How does a protein take hold of a surface where strands meet helices, and where oily side chains, backbone amides and charges lie side by side? Any polar group it covers loses contact with water and needs a new partner, and any nonpolar patch calls for a matching shape. That is the problem a 124-residue nanobody faces at this site on a STAS domain-containing protein from Coxiellaceae. Every structure and binding change here is a computed prediction, not a measurement.

The target sequence: MTSNVFKVSGAITFETALALRKRGDRWIEKEKDILVDFQAVDQCNSAGLAVMTAWLRKAKRLNKSIGFIKIPSSLRVIAAVCGMTEILGIE

The starting nanobody: QVQLVESGGGLVQAGGSLKVSCAASGRPVSSAAMAWFRQAPGKEREFVSGINLWGNLNYADSVKGRFTISRDNTKNTVSLQMDSLKPEDTAVYYCAASGPSIFGGRSPRFYAYWGQGTQVTVSS

Structure prediction before any mutation:
């Protein structure tokens, strides 16, 4: 079991986003490489994009590697509508 | 489709130098995280060096100071200059490129595209 996979689960909403952001921030601070796995996310909205963007900015500042896998199709659609596919590396 | 083709491997004496290159097609090398991995017989594929999506260079501790990774956006290639080679550097060297939403990493699981590899053999 690799210690650098950060598994996200449940709903990513306005109400859950801050706690989620802080959990991911701690992973980015402690690991050289972070793989964020969205497989267990069952609901998400635009708060998900905000959290991902924040994590990308932090990883870049700290010269850490990060990746997002299993991104829900609903979040991919929201990224396209918001013009954020390029910044998140989607497509 | 992204395709990666390694070249430049061969036999070299310990202490010598060798440059391996990776020609990419289907995508600019500047738009993906790029890495070199190597695999010796009976061992797992291990990270050697990489250029993350932001342009930062990373090296495995075992090769720091001896290997230099570089990227040529005009030729769409990534190269690994290997100096002061040791017998323990003997391996098949693989070029790898990240897929969507991956900004770099030191593990094979961060990379979606792989070349077939080029053999580097360092004799004592």
């Amino acid at each position: 079991m690799t210690s650098n996979v950060f598994k996200v689960s449940g709903a990513i909403t306005f109400e859950t986003a801050l706690a989620l952001r802080k959990r991911g921030d701690r992973w980015i601070e402690k690991e050289k490489d972070i793989l964020v796995d969205f497989q267990a996310v069952d609901q998400c909205n635009s708060a998900g994009l905000a959290v991902m963007t924040a994590w990308l900015r932090k990883a870049k500042r700290l010269n850490k590697s990060i990746g997002f896998i299993k991104i829900p199709s609903s979040l991919r659609v929201i990224a396209a509508v918001c013009g954020m596919t390029e910044i998140l590396g989607i497509e | 489709q992204v395709q990666l083709v390694e070249s430049g491997g061969g036999l070299v004496q310990a202490g010598g130098s060798l440059k391996v290159s990776c020609a990419a097609s289907g995508r600019p090398v500047s738009s993906a995280a790029m890495a070199w991995f190597r695999q010796a017989p009976g061992k797992e594929r291990e990270f050697v060096s990489g250029i993350n999506l932001w342009g930062n260079l990373n090296y495995a501790d075992s090769v720091k100071g001896r290997f230099t990774i570089s990227r040529d956006n005009t030729k769409n290639t990534v190269s690994l200059q290997m100096d002061s080679l040791k017998p323990e550097d003997t391996a098949v060297y693989y070029c790898a490129a990240s897929g969507p939403s991956i900004f770099g990493g030191r593990s094979p699981r961060f990379y979606a595209y792989w070349g077939q590899g080029t053999q580097v053999t360092v004799s004592s």

Numbering runs sequentially along each chain, not by an antibody scheme. Each round edits the binder's baseline, the best design so far, in its binding loops CDR1, CDR2 or CDR3.

Start with a quick check on Phe103Val: gain, loss, or wash? A large predicted loss. In CDR3, Phe103 nestles against the target's Leu56, Ile66, Phe68 and Leu88, while its backbone hydrogen-bonds to that of Ile66. With valine, the binder cannot be placed reliably on the target. Valine is also hydrophobic, but it is probably too short to fill the space between these helix and strand residues. We keep phenylalanine.

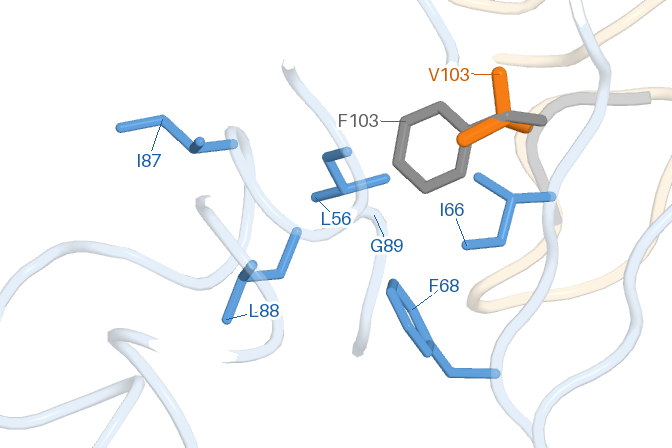
Phe103Val, with the old side chain in gray, the new one in orange, and target residues including Leu56, Ile66, Phe68 and Leu88 in blue. Only one of the repeated predictions is pictured each time, with dashes for its possible hydrogen bonds; the text follows the consensus of the predictions, so the two can differ.

What does Ser107Thr do to binding? Nothing notable; predicted binding holds steady. This CDR3 serine only grazes the target's Asp33, and threonine brushes both Asp33 and Met1. Elsewhere, binder Asn56 loses its packing against target Asn63. An extra methyl group seems to matter little at the rim of the interface, and the baseline stays.

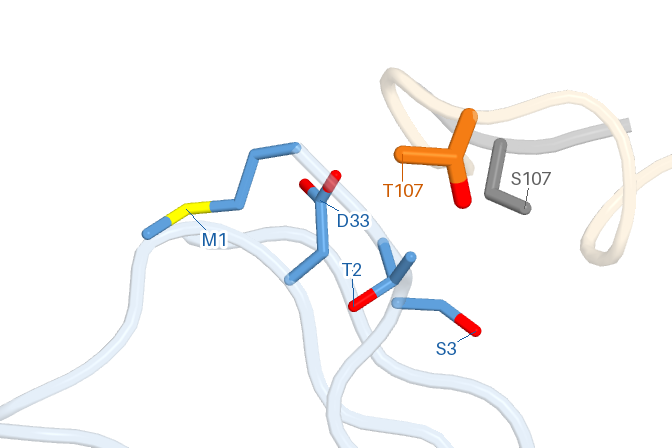
Ser107Thr beside target Met1, Thr2, Ser3 and Asp33.

Would Leu53Val strengthen the binder's grip? Yes, the modelled grip is stronger. Neither side chain at this CDR2 position keeps a steady hold on the target. Elsewhere, binder Arg27 gains a salt bridge to target Glu91, and binder Arg109 loses contact with target Leu35. The shorter, branched residue may alter how the loops settle, but no direct contact explains the gain. Val53 enters the baseline.

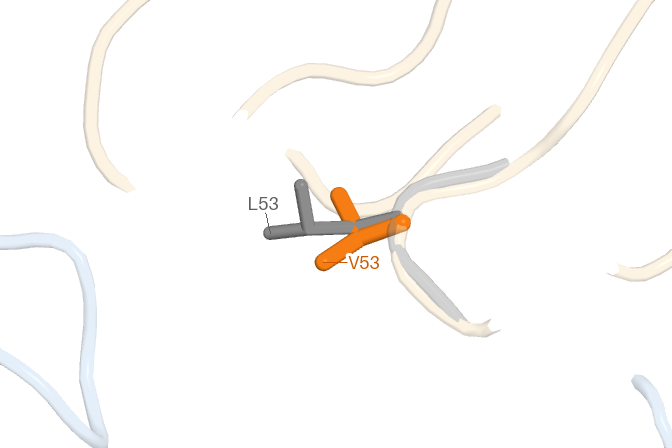
Leu53Val, with no target residue near enough to draw.

Is Ser101Gly worse at binding than this baseline? Yes, it is predicted to be far worse. Ser101 in CDR3 makes backbone-to-backbone hydrogen bonds with target Phe68 and Gly89, and glycine keeps those. Gone are serine's packing against Phe68 and its additional bonds to the backbone of target Leu88 and Gly89, along with the binder's Arg27 salt bridge. The small hydroxyl probably fastens the loop in place, whereas glycine adds flexibility. Serine stays.

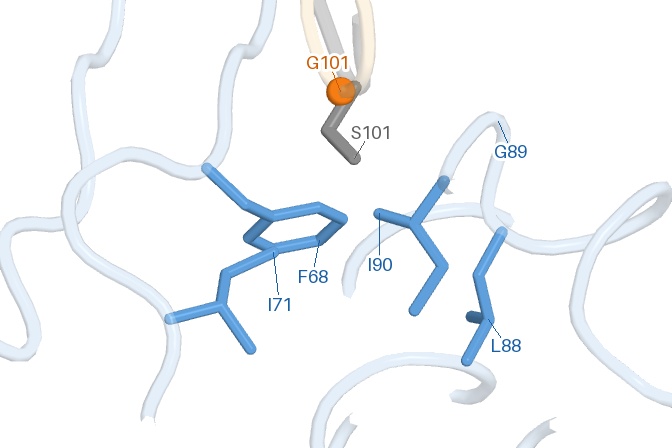
Ser101Gly among target Phe68, Ile71, Leu88, Gly89 and Ile90.

Can you tell me whether Leu57Thr binds less or more avidly than the baseline? About equally, by prediction. Neither leucine nor threonine at this CDR2 position makes lasting contact with the target, which may be why a smaller, more polar side chain changes so little. The edit is set aside.

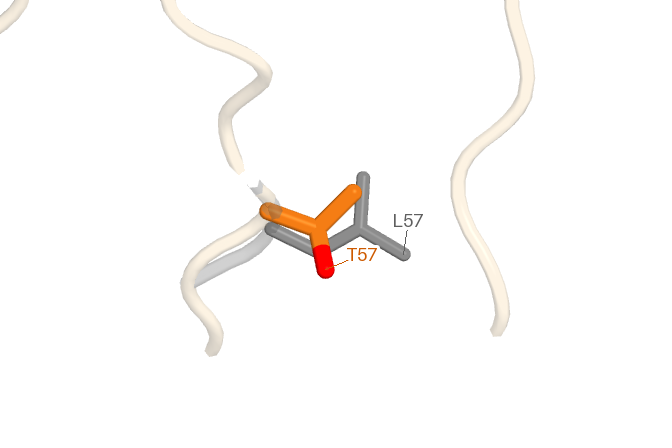
Leu57Thr, with no target residue within drawing range.

Now Gly105Asp: gain, loss, or wash? A heavy computed loss. The backbone of Gly105 in CDR3 hydrogen-bonds to target Ser65, and with aspartate no dependable binding arrangement emerges. Glycine allows close approach and backbone angles that other residues find costly, so a side chain may simply not fit. A negative charge near target Asp33 could add to the trouble. We retain glycine.

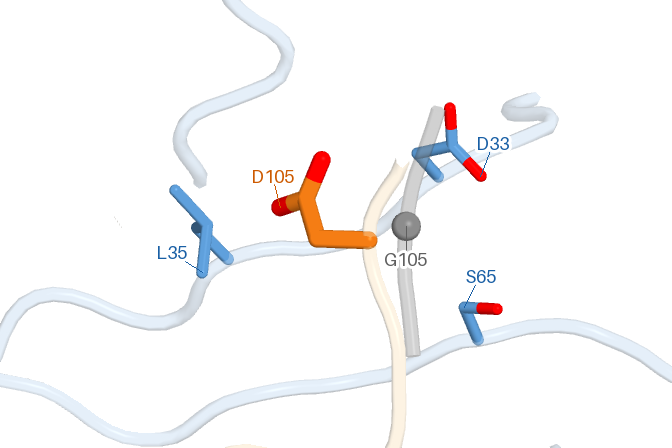
Gly105Asp near target Asp33, Leu35 and Ser65.

What does Ser101Tyr/Gly105Arg/Arg106Tyr do to binding? It greatly weakens predicted binding. In the baseline's CDR3, Ser101 bonds to the target backbone, Gly105 bonds to target Ser65, and Arg106 lies against target Lys32 and Asp33, forming a salt bridge with the latter. The variant has no trustworthy placement from which to read new contacts. Crowding at two formerly small residues is plausible, but this round cannot apportion blame. None of the edits is kept.

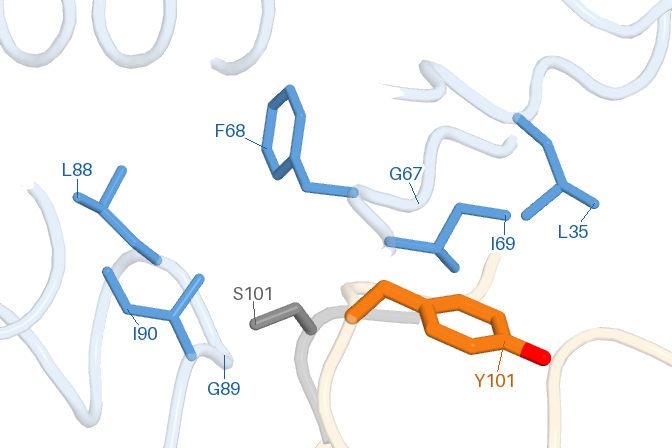
Ser101Tyr, with target residues including Gly67, Phe68, Leu88 and Gly89.

Would Phe103Tyr tighten the hold on the target? No, the modelled hold is much weaker. The ring still meets target Leu56, Ile66 and Phe68, and the backbone bond to Ile66 survives. Tyrosine trades packing against target Leu88 for hydrogen bonds to the backbone of Ile87, Leu88 and Gly89. Meanwhile binder Ser101 exchanges its side-chain bonds to Leu88 and Gly89 for one to the Phe68 backbone, and binder Arg27 loses its salt bridge. The new hydroxyl appears to take over serine's partners, so a new hydrogen bond need not be a net gain. Phenylalanine remains.

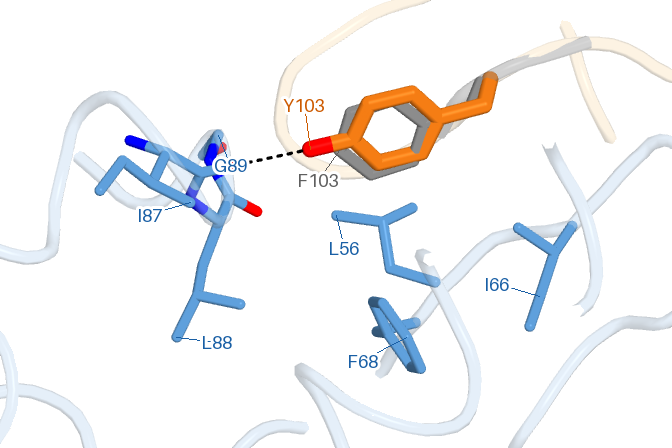
Phe103Tyr amid target Leu56, Ile66, Phe68, Ile87, Leu88 and Gly89.

Is Asn56Gln a poorer binder than the baseline? No, it is predicted to be better. Asparagine in CDR2 touches and hydrogen-bonds to target Asn63. Glutamine still rests against Asn63 but bonds to the backbone of target Lys60, and binder Arg109 regains contact with target Leu35. The extra methylene may let the amide reach a better-placed partner on the helix. Gln56 joins Val53 in the baseline.

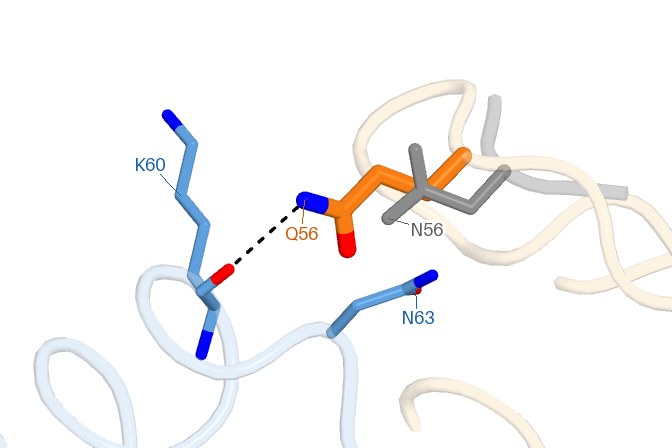
Asn56Gln next to target Lys60 and Asn63.

Would you say Ala32His binds less or more avidly? The computed answer is about equally. Neither alanine nor histidine at this CDR1 position engages the target consistently. There seems to be room for the ring but nothing for it to hold, and the baseline is unchanged.

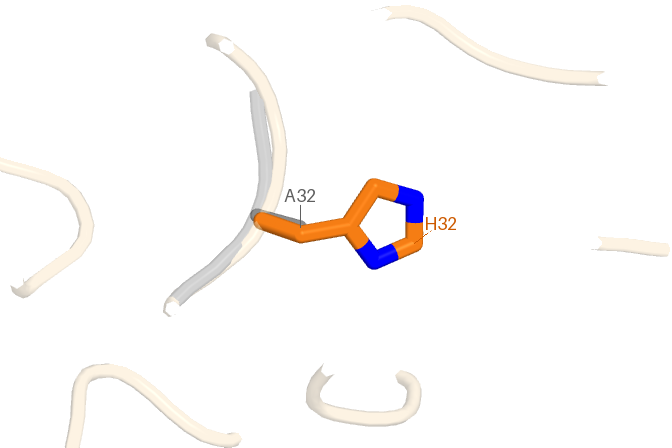
Ala32His, with no target residue close enough to appear.

Try Pro100Thr: gain, loss, or wash? A large loss in the prediction. Pro100 leans on target Glu91, immediately before the CDR3 residues that pair with the target backbone. With threonine, the binder's position becomes uncertain. Proline's ring restricts its own backbone, so it may hold this stretch in a shape ready to bind. We keep it.

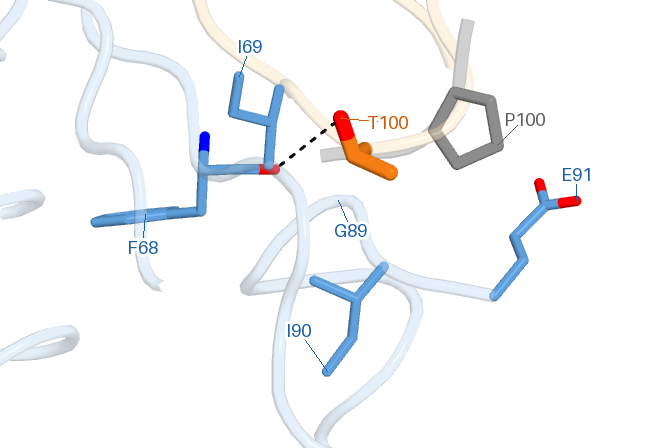
Pro100Thr with target Phe68, Ile69, Gly89, Ile90 and Glu91.

What happens to binding with Trp54Phe/Arg109Ser/Phe110Leu? It is predicted to fall sharply. Trp54 in CDR2 spans the target's helical Leu56, Ala59 and Lys60, whereas phenylalanine reaches only Lys60. In CDR3, Ser109 gives up arginine's contact with target Leu35, and Leu110 touches only Leu35 where Phe110 also covers Asp33 and Ile34. Every replacement is smaller, so lost surface coverage is a likely cause, though we cannot separate their shares. The baseline stands.

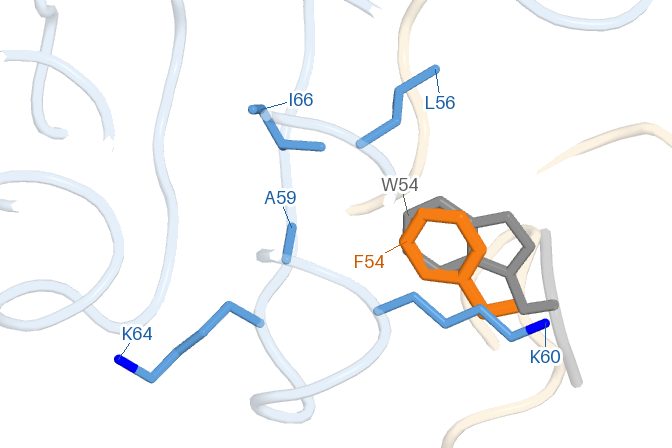
Trp54Phe beside target Leu56, Ala59, Lys60, Lys64 and Ile66.

Would Arg109Glu strengthen the grip? No, modelled binding stays roughly where it was. Glutamate preserves the contact with target Leu35 and adds packing and a hydrogen bond to target Ser3, while binder Asn58 gains a bond to target Asn63. Such bonds may only repay the cost of displacing water. The sign of the charge seems unimportant here, and the edit is not carried forward.

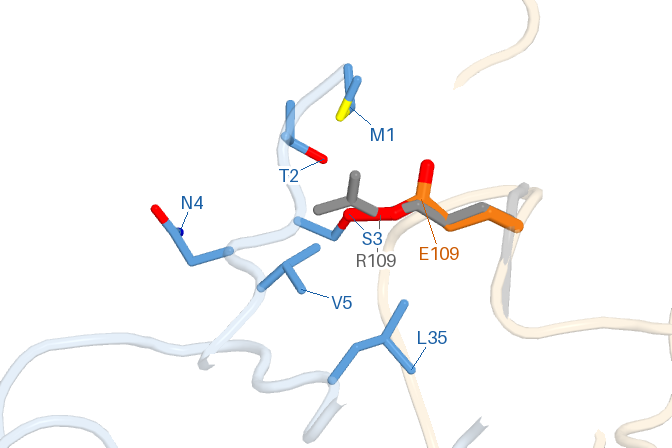
Arg109Glu near target Met1 through Val5 and Leu35.

Is Phe103Tyr worse than the baseline now that Gln56 is present? Yes, again far worse by prediction. This time tyrosine keeps all of phenylalanine's partners and bonds to the backbone of target Leu88. Yet binder Ser101 again swaps its side-chain bonds to target Leu88 and Gly89 for one to the Phe68 backbone. Binder Pro100 also leaves target Glu91, although binder Asn58 gains a bond to target Asn63. The disturbed serine is common to both tyrosine rounds, which supports the idea of competing hydroxyls. The edit is dropped.

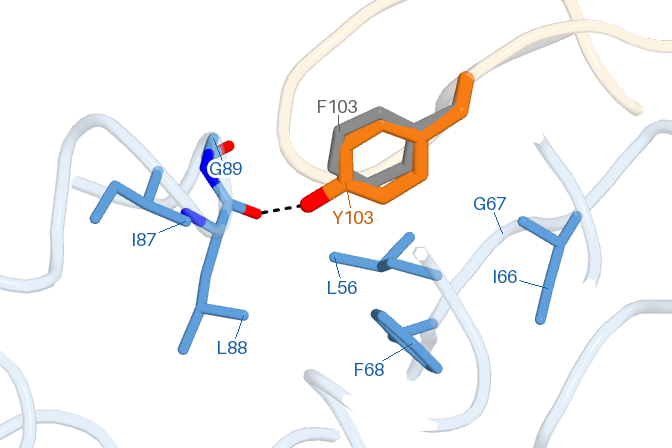
Phe103Tyr with target residues including Leu56, Ile66, Gly67, Phe68 and Leu88.

May I ask whether Ala32His/Arg106Leu/Ser107Thr binds less or more avidly? More avidly, as computed. His32 has no stable target contact, and Thr107, like serine, just skims target Asp33. In the baseline, Arg106 rests on Asp33 but puts its positive charge near target Lys32. Leucine lies against both and keeps the backbone hydrogen bond to Asp33. Relief of repulsion is an attractive explanation, since the other two edits each change little alone. Still, Arg106Leu is never tried by itself, so the gain belongs to the combination, and all three enter the baseline.

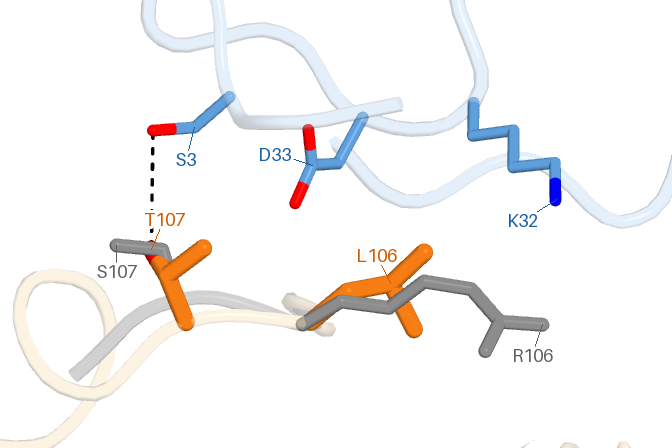
Arg106Leu/Ser107Thr beside target Ser3, Lys32 and Asp33.

A quick check on Leu106Gly: gain, loss, or wash? A predicted loss. The backbone bond to target Asp33 persists, but the packing against Lys32 and Asp33 disappears, and binder Phe110 slips away from target Ile34. Glycine is as uncharged as leucine, so leucine's bulk apparently contributes something of its own. Leucine stays.

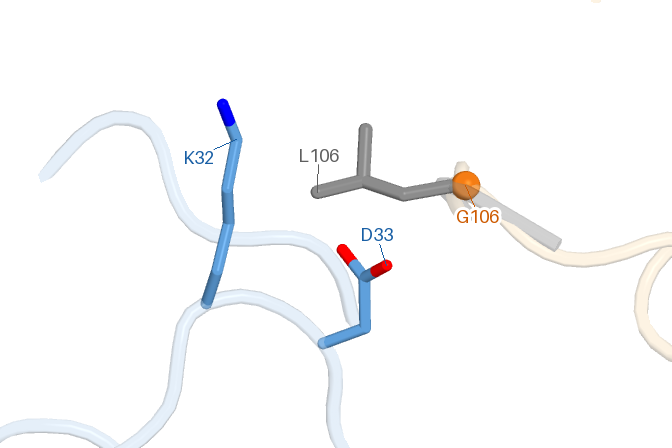
Leu106Gly next to target Lys32 and Asp33.

What does Gly105Pro do to binding? It severely weakens modelled binding. The backbone bond to target Ser65 is lost, leaving only glancing contact with Ser65 and Asp33. Binder Arg109 also parts from target Leu35, and binder Phe110 from target Asp33 and Ile34. Proline has no amide hydrogen and little backbone freedom. Taken with the aspartate result, this suggests the loop needs glycine's small size or unusual angles. The edit is not kept.

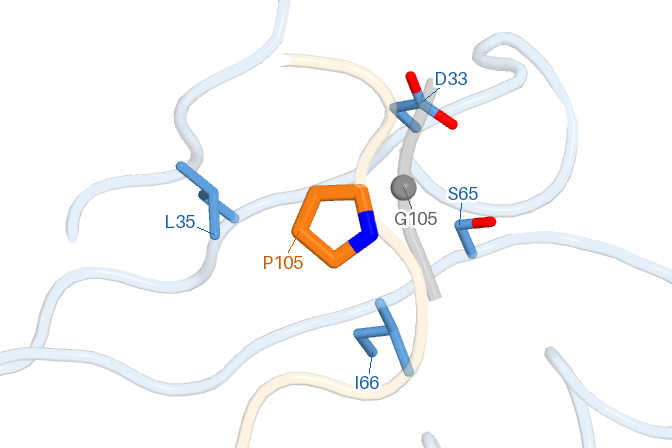
Gly105Pro among target Asp33, Leu35, Ser65 and Ile66.

The best design overall carries Ala32His/Leu53Val/Asn56Gln/Arg106Leu/Ser107Thr. It is predicted to bind far better than the starting nanobody, and its interface is modelled with confidence.

Its sequence: QVQLVESGGGLVQAGGSLKVSCAASGRPVSSHAMAWFRQAPGKEREFVSGINVWGQLNYADSVKGRFTISRDNTKNTVSLQMDSLKPEDTAVYYCAASGPSIFGGLTPRFYAYWGQGTQVTVSS

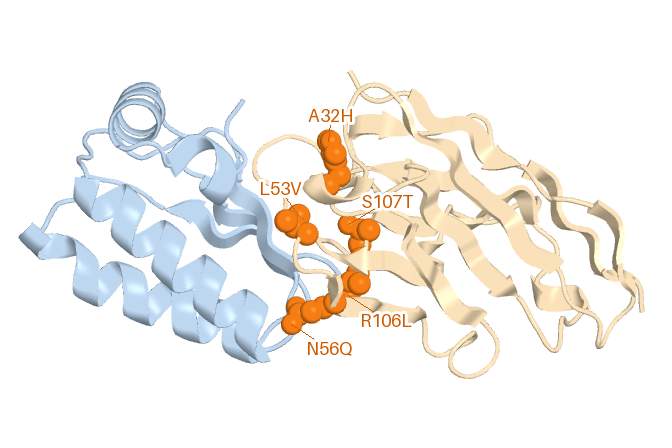
The whole final complex, with the target in pale blue, the binder in pale orange, and side chains that differ from the start as orange spheres.

So what does this target want from a binder? The predictions favor a CDR3 that pairs its backbone with the target strand at Ile66 and Phe68 and sets a plain aromatic ring, Phe103, among the neighboring hydrophobic side chains. Around that ring they favor a rigid Pro100, a small hydroxyl at Ser101 to meet the backbone of target Leu88 and Gly89, and glycine at 105. At binder position 106, the best combination has an uncharged side chain large enough to lie against target Lys32 and Asp33.

On the flanks, the predictions favor Gln56 reaching the backbone of target Lys60, and Val53 for reasons the contacts leave open. The binder's broad Trp54 and Phe110 rings cover the target's helix and its Asp33 to Leu35 stretch respectively, and look worth keeping, though the evidence comes from a combined edit. Binder positions 32, 57, 107 and 109 tolerate the single substitutions tried. To preserve predicted binding, avoid shrinking Phe103 or giving it a hydroxyl, stripping the side chain from 101 or 106, replacing Pro100 or Gly105, or trimming several flanking side chains at once.